Nanobody variants against DNA polymerase III subunit epsilon

The nanobody covers a patch of DNA polymerase III subunit epsilon made of helices, neighboring loops and a little strand. The surface is chemically mixed, with exposed proline, leucine and isoleucine side chains alongside acidic residues and an arginine. All structures and binding outcomes here are computed predictions, and none has been measured.

Target sequence: MREIILDTETTGISPDDGDRIVEIGCLEVEHQMPTGRTFQCYLNPERPMSQGATNITGISDAFLRDKPKFAEKVDDFLAFIGDSKLVMHNAPFDMGFLNHELALIGRPALGYDRVVDTLEIARTKFAGAKNDLNSLCRRFGVDNSGREKHGALLDSELLAEVYLELKGGRQPGLIFKQDRLDCNDQEIKQHTDTARPRRPEPLPSRLTQAEESAHQEFIKNLSAPSKWQATE

Starting nanobody: ELQLVESGGGLVQAGGSLTVSCAASGDIFSINAMGWSRQAPGKERELVAEIFYSGKILYADTVKGRFTISRDNAKNTLYLQMNSLKPEDTAMYYCAATDKRFGDEYVHWGQGTQVTVSG

A model of the two together, with the target as the first chain:
Amino acid sequence: MREIILDTETTGISPDDGDRIVEIGCLEVEHQMPTGRTFQCYLNPERPMSQGATNITGISDAFLRDKPKFAEKVDDFLAFIGDSKLVMHNAPFDMGFLNHELALIGRPALGYDRVVDTLEIARTKFAGAKNDLNSLCRRFGVDNSGREKHGALLDSELLAEVYLELKGGRQPGLIFKQDRLDCNDQEIKQHTDTARPRRPEPLPSRLTQAEESAHQEFIKNLSAPSKWQATE
Amino acid sequence: ELQLVESGGGLVQAGGSLTVSCAASGDIFSINAMGWSRQAPGKERELVAEIFYSGKILYADTVKGRFTISRDNAKNTLYLQMNSLKPEDTAMYYCAATDKRFGDEYVHWGQGTQVTVSG
């Protein structure tokens, strides 16, 4: 089954306040395994980035000024995702932005019936635990290290690995490189220890690690506590 | 802004039943998930039930099989039906909601409704 791992970067947290998408990243998977096909674009949001969003993404207003508008990329985006399931972490956030952009150009909304929300899956499996993407990466041994600011495609790649783990891993016969255990009937087939290409702690030299984690938490924290505590 | 108002708390005998409700108003379209948390005196707040935007439901082990969460979207009201109540269920019960803009944390809270189980 073809599924699309999807993530967006935005100017802020609320399309209803005029925030817009600045990056779309998509990664194709088949049976939860990456195929190697991706879609990525930067978009001119026609408004300034918030300081928080700039700090997390490293994307400047000057960089975005020459990028296409959403209307110029929407056909390529829709062709890439087709009618496949869309896998997202905290899907209502990204779906809200995608459907806001589609509405601005008079296109039909994407249905929530095609959504797979990995945050919902994670909360069901790990009730009471932190289930943000970085916490899940740490729990499953997925290497999110590195210091470079990366956008929607990097996060989609991380999410693809987390999604595979949330689904119980892969079959041994398909897992020569990125494999986990979870072989279904194959004591004999053996899980290969090469199964976790990025599991072992091997990427200490990556530059995007803590930087990306801190930036994602920063976005998450932009307005949460104050709105609740302000009694409205 | 989103407002959550609980009602239906009270005193009930052990083994009895009670339903609490939570009316949501204001910015209800930002809600991603809703739930019930409780806090007994001297204890930390504990999430006992939640319902996701998808309709999936999760219960704490301490209430599973006894409590039922449900949502009436036409009335924007969340319910918690509590059966086979025990003295240890005595607590202030809070309605809470996540907000799709703020990730997975419960950031909207009602004032609470007291449930006291005697017996």
């Amino acid at each position: 089954m073809r599924e699309i791992i999807l993530d967006t970067e935005t100017t802020g947290i609320s399309p209803d306040d005029g925030d817009r998408i600045v990056e779309i990243g998509c990664l194709e998977v088949e049976h939860q395994m990456p195929t190697g096909r991706t879609f990525q674009c930067y978009l001119n949001p026609e408004r300034p980035m918030s300081q928080g969003a700039t700090n997390i993404t490293g994307i400047s207003d000057a960089f975005l000024r020459d990028k296409p508008k959403f209307a110029e990329k929407v056909d390529d985006f829709l062709a890439f995702i087709g009618d496949s399931k869309l896998v997202m972490h905290n899907a209502p956030f990204d779906m809200g932005f995608l459907n806001h952009e589609l509405a601005l150009i008079g296109r039909p909304a994407l249905g929530y019936d095609r959504v797979v929300d990995t945050l919902e899956i994670a909360r069901t499996k790990f009730a009471g635990a932190k289930n943000d993407l970085n916490s899940l990466c740490r729990r499953f041994g997925v290497d999110n290290s590195g210091r470079e600011k990366h956008g929607a495609l990097l996060d989609s790649e991380l999410l693809a690995e987390v999604y595979l783990e949330l689904k119980g891993g892969r079959q041994p016969g398909l897992i020569f490189k990125q494999d986990r255990l979870d072989c279904n009937d194959q004591e004999i087939k053996q899980h290969t220890d090469t199964a976790r290409p990025r599991r072992p702690e091997p990427l200490p030299s990556r530059l995007t690690q803590a930087e990306e984690s801190a930036h994602q938490e920063f976005i998450k924290n932009l307005s949460a506590p104050s709105k609740w505590q302000a009694t409205e | 802004e989103l407002q959550l108002v609980e009602s239906g708390g009270g005193l009930v005998q052990a083994g009895g039943s009670l339903t609490v409700s939570c009316a949501a108003s204001g910015d209800i379209f930002s809600i991603n998930a809703m739930g019930w948390s409780r806090q007994a005196p001297g204890k930390e707040r504990e999430l006992v039930a939640e319902i996701f935007y998808s309709g999936k439901i999760l219960y704490a082990d301490t209430v599973k099989g006894r409590f039922t969460i449900s949502r009436d979207n036409a009335k924007n009201t969340l319910y918690l039906q509590m059966n086979s109540l025990k003295p240890e269920d005595t607590a202030m019960y809070y309605c809470a909601a996540t907000d799709k803009r703020f990730g997975d944390e419960y950031v909207h809270w009602g004032q609470g409704t007291q449930v006291t189980v005697s017996g």

Numbering runs sequentially along each chain and follows no antibody scheme. In the starting model, the binder's CDR1 loop places N32 against target N90 and P92. In CDR2, binder E50 forms a salt bridge with target R123, binder F52, S54 and K56 gather around target E120, and binder Y53 reaches target P92, Y112 and D117. CDR3 meets target I13, N90, P92, L119 and R123. Each swap is made in the binder, on the running best, which begins as this design.

Trial 1 is D104N, in CDR3. On this swap, predicted binding suffers badly. The aspartate rests against target L119 and makes a backbone hydrogen bond to target R123, while the asparagine variant cannot be placed reliably on the target. The two side chains are nearly the same shape, so the loss of negative charge near an arginine is a plausible cause.

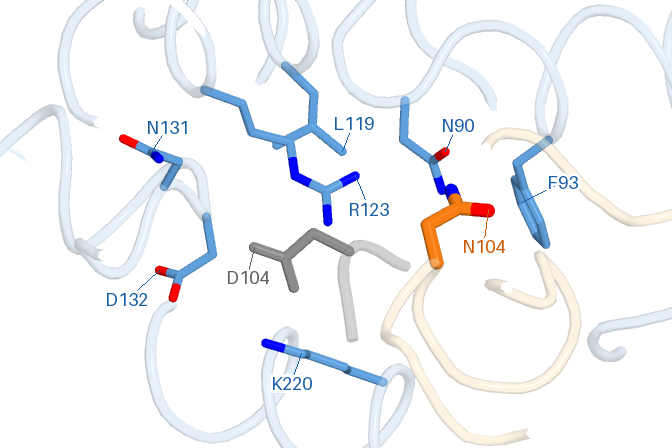
D104N laid onto the earlier pose, with the old side chain gray, the new one orange, and target residues including L119, R123 and N131 blue. Here and below, any dashes link polar atoms that lie close in one sampled model; the discussion ignores those that don't recur across predictions.

Trial 2 is T98M, in CDR3. Here the call is that predicted binding is sharply up. Threonine only grazes target R123, whereas methionine packs against it, and the binder takes a different pose. A long, flexible, nonpolar side chain can lie along the hydrocarbon part of an arginine, which may explain the gain, though the new pose could also contribute. T98M joins the running best.

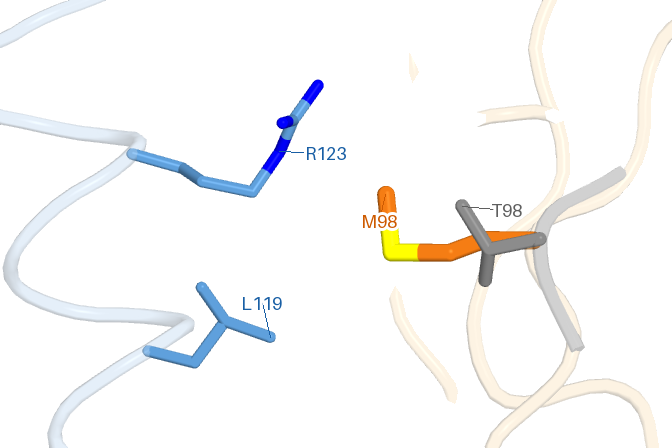
T98M with target L119 and R123, the old binder laid onto the new pose.

Trial 3 is F52L, in CDR2. After this swap, the binder is expected to bind far more loosely. Phenylalanine lies against target E120 and R123, about a helical turn apart, and with leucine no dependable pose emerges. Leucine is still hydrophobic, so the site seems to need the broad, flat face of the ring.

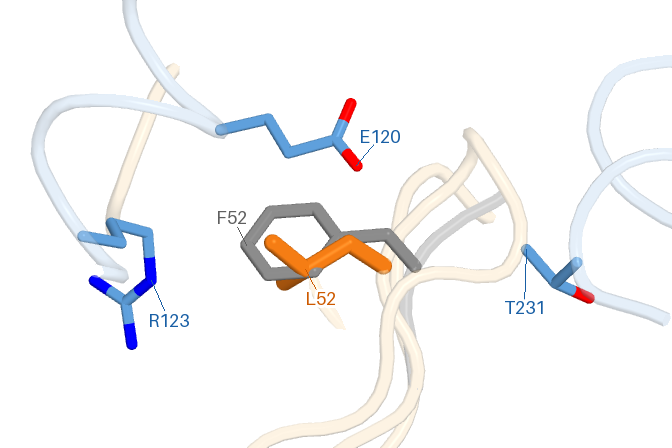
F52L laid onto the earlier pose, with target E120, R123 and T231.

Trial 4 is S30T, in CDR1. Per the modelling, it appears neutral. Neither serine nor threonine keeps a steady contact with the target, so the extra methyl group presumably has little to act on, although the pose differs. The running best keeps S30.

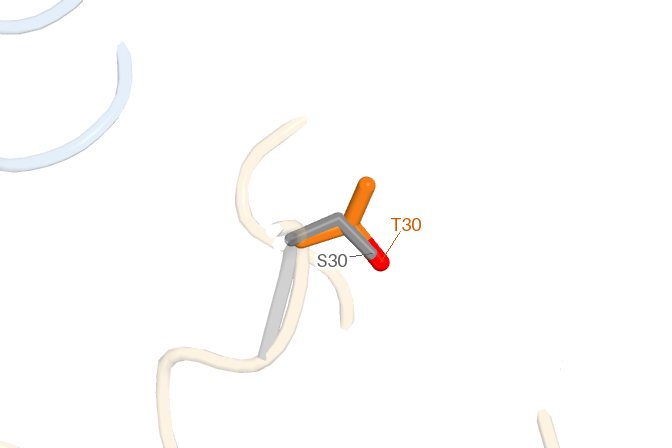
S30T, the old binder laid onto the new pose, with no target residue near enough to draw.

Trial 5 is S54V, in CDR2. With this change, predicted binding suffers heavily. Serine hydrogen-bonds to target E120, and the valine variant finds no convincing placement. Valine removes the hydroxyl and would put a branched, nonpolar group beside a carboxylate, probably a poor exchange on both counts.

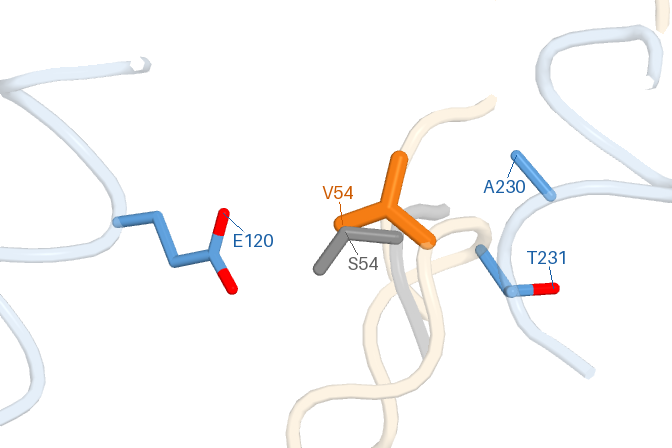
S54V laid onto the earlier pose, with target E120, A230 and T231.

Trial 6 is G103D, in CDR3. The computed call is that binding is far down. Glycine lightly brushes target N90 and L119. In a different pose, the aspartate forms a salt bridge with target R199 but also presses against target D132, another negative charge. Repulsion may outweigh the new bridge, or the loop may simply need the small size and backbone freedom of glycine.

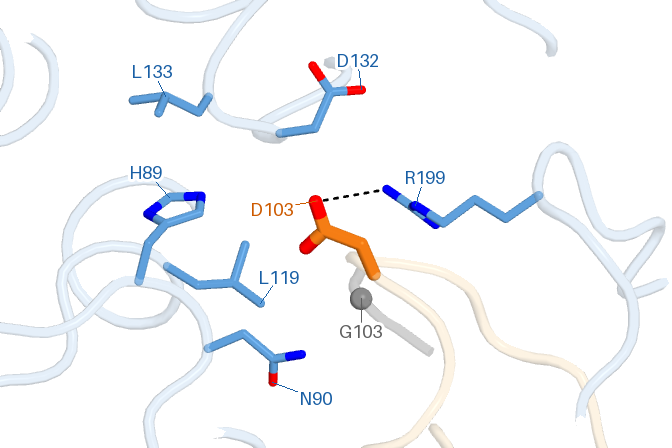
G103D with target residues including N90, L119, D132 and R199.

Trial 7 is G55Y, in CDR2. After it, the binder is predicted to hold much more loosely. Glycine has no lasting target contact, and the tyrosine variant has no trustworthy pose, so the contacts do not explain the loss. A bulky residue might disturb the loop that positions binder F52, Y53 and S54.

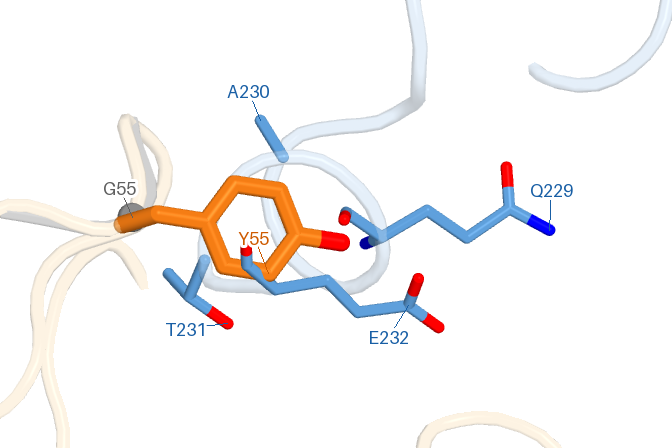
G55Y laid onto the earlier pose, with target Q229, A230, T231 and E232.

Trial 8 is L58N, in CDR2. By the calculation, it appears to boost binding. Leucine makes only glancing contact with target R123 and T124. With a shift in pose, asparagine settles against T124 and hydrogen-bonds to it. An amide seems a better partner for this polar spot than a loosely placed hydrocarbon. The running best now carries T98M and L58N.

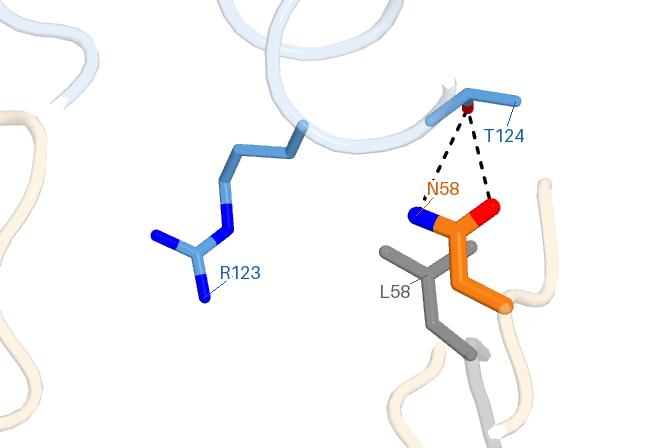
L58N with target R123 and T124.

Trial 9 is Y53R, in CDR2. On this swap, modelled binding suffers greatly. In the running best, tyrosine sits against target P92, Y112 and W228 and hydrogen-bonds to target D117. The arginine variant cannot be positioned with confidence. Arginine could in principle pair with an aspartate, but its flexible, charged chain is probably a poor substitute for a ring among proline and aromatic residues.

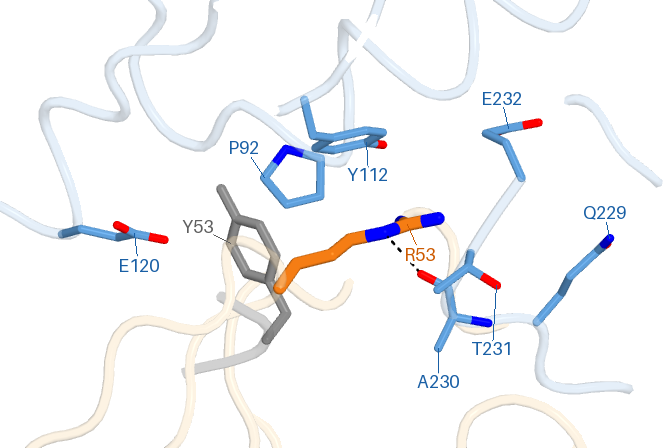
Y53R with target residues including P92, Y112 and E120.

Trial 10 is F52V, in CDR2. The call is that predicted binding is steeply down. As with leucine, giving up the ring that covers target E120 and R123 leaves no reliable pose. Two smaller aliphatic residues now fare alike, which supports the inference that hydrophobicity alone is not enough here.

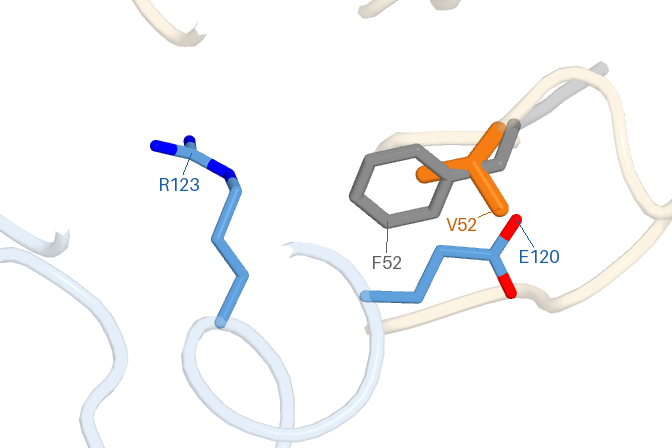
F52V laid onto the earlier pose, with target E120 and R123.

Trial 11 is Y53G, in CDR2. After this change, much looser binding is expected. The binder adopts another pose, in which glycine just skims target P92. The position loses its packing on target Y112 and W228 and its hydrogen bond to target D117. Glycine adds neither charge nor bulk, so the result suggests that the tyrosine's own contacts matter.

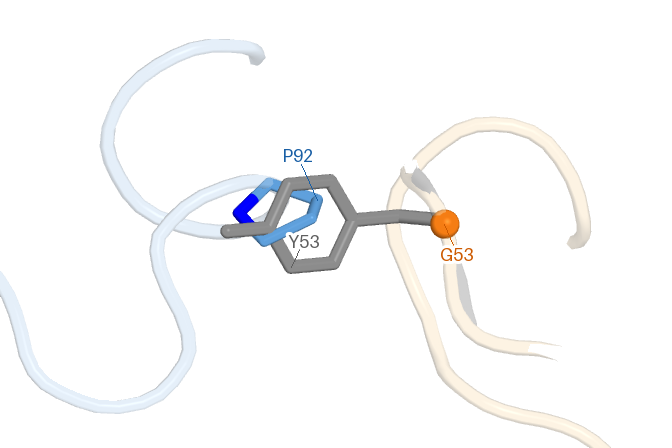
Y53G with target P92, the old binder laid onto the new pose.

Trial 12 is R101V, in CDR3. Per the prediction, it appears to compromise binding. Arginine leans on target I13, and valine keeps that contact and adds target F218 as the pose shifts. The contacts do not account for the decline, and an added hydrophobic contact is evidently no guarantee of a gain. The running best keeps R101.

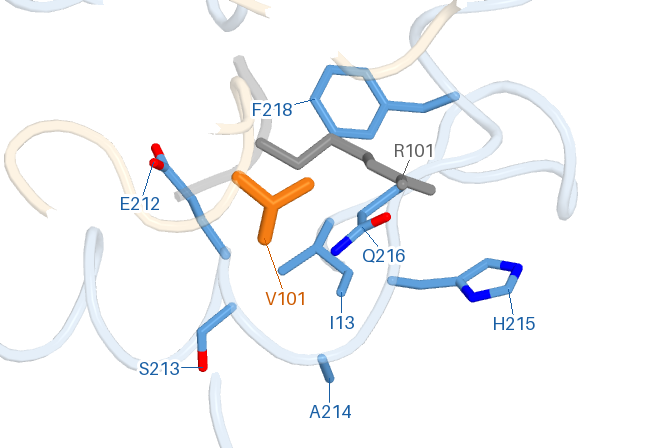
R101V with target residues including I13 and F218.

Trial 13 is N32S, in CDR1. With this swap, predicted binding improves. Asparagine hydrogen-bonds to target N90 and touches target P92, while serine keeps only the P92 contact. Losing a hydrogen bond does not explain a gain, but the pose shifts, and the smaller residue may let the rest of the interface seat better. N32S joins T98M and L58N in the running best.

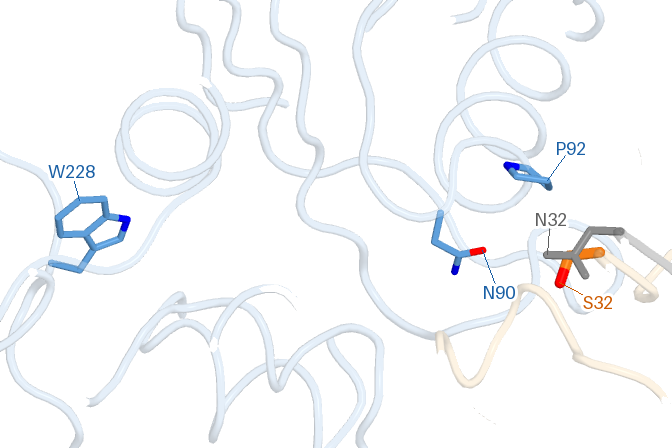
N32S with target N90, P92 and W228.

Trial 14 is G103L, in CDR3. Here the computed call is a large drop in binding. Glycine sits at the fringe of target N90, L119 and R199. Leucine packs against target N90, L119 and D132, but in a different pose. Since both an acidic and a nonpolar side chain move the binder and fare badly, a need for glycine's size or flexibility fits better than charge repulsion alone.

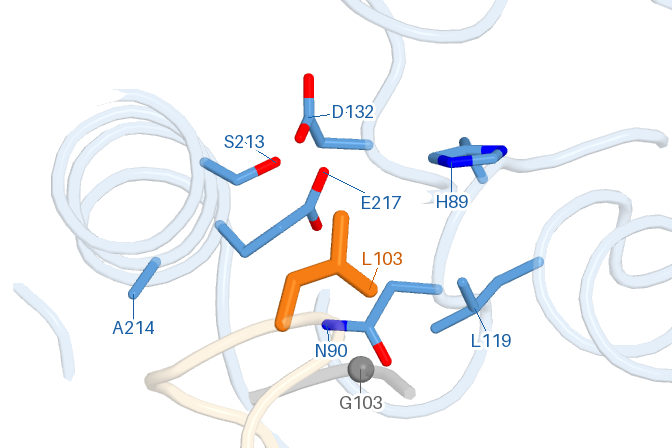
G103L with target residues including N90, L119 and D132.

Trial 15 is D104L, in CDR3. After it, the binder is predicted to bind more loosely. In the running best, the aspartate contacts target L119 and N131, forms a salt bridge with target R123 and hydrogen-bonds to the backbone of N131. Leucine lies against target N90, L119 and D132 but makes neither polar link. The pose shifts, and binder Y53 loses its packing on target D117, as does binder K100 on target F93. Together with D104N, this points to the carboxylate as the useful feature.

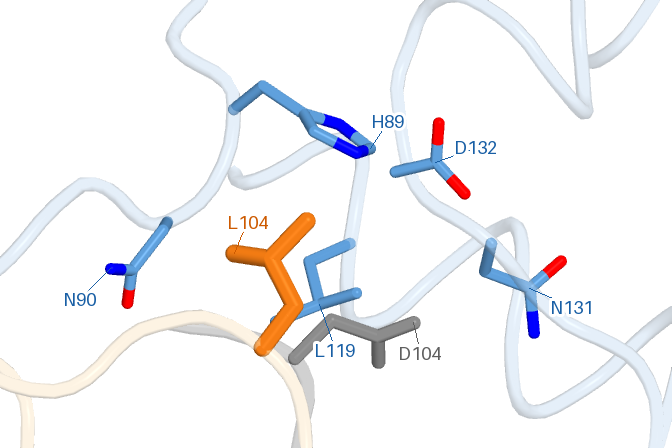
D104L with target residues including N90, L119, N131 and D132, the old binder laid onto the new pose.

Trial 16 is Y53L, in CDR2. In the modelling, it appears to weaken binding. With a shift in pose, leucine retains the contact with target P92 but loses target Y112 and the hydrogen bond to target D117. The penalty is milder than for arginine or glycine, which were tried on an earlier running best, perhaps because leucine preserves some nonpolar packing.

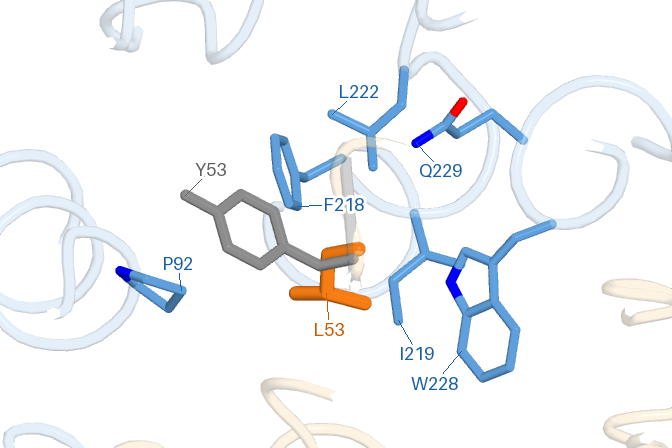
Y53L with target residues including P92, F218 and W228, the old binder laid onto the new pose.

The best design overall carries N32S, L58N and T98M. It ranks far above the start in predicted binding, and its interface is modelled with confidence.

Final nanobody: ELQLVESGGGLVQAGGSLTVSCAASGDIFSISAMGWSRQAPGKERELVAEIFYSGKINYADTVKGRFTISRDNAKNTLYLQMNSLKPEDTAMYYCAAMDKRFGDEYVHWGQGTQVTVSG

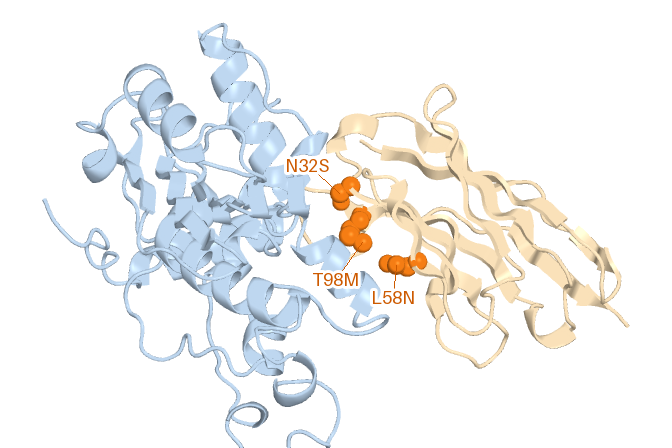
The whole final complex, with the target pale blue, the binder pale orange, and the side chains changed by N32S, L58N and T98M as orange spheres.

The predictions favor a binder that surrounds target R123 with both charge and packing, through acidic side chains at binder positions 50 and 104, an aromatic ring at 52 and a long nonpolar methionine at 98. The role of binder E50 rests on its contacts alone, since it is never swapped. Nearby, compact hydrogen-bonding residues are preferred, with binder S54 meeting target E120 and binder N58 meeting target T124. Around target P92, the models favor a small serine at binder position 32 and a tyrosine at 53, which can both pack and hydrogen-bond to target D117.

On the binder, the predictions argue against removing the charge at 104, replacing the rings at 52 and 53 with nonaromatic residues, and putting valine at 54 or 101. They also favor keeping glycine at 55 and 103, where every larger residue tried carries a heavy predicted cost even though the glycines themselves make little or no contact with the target.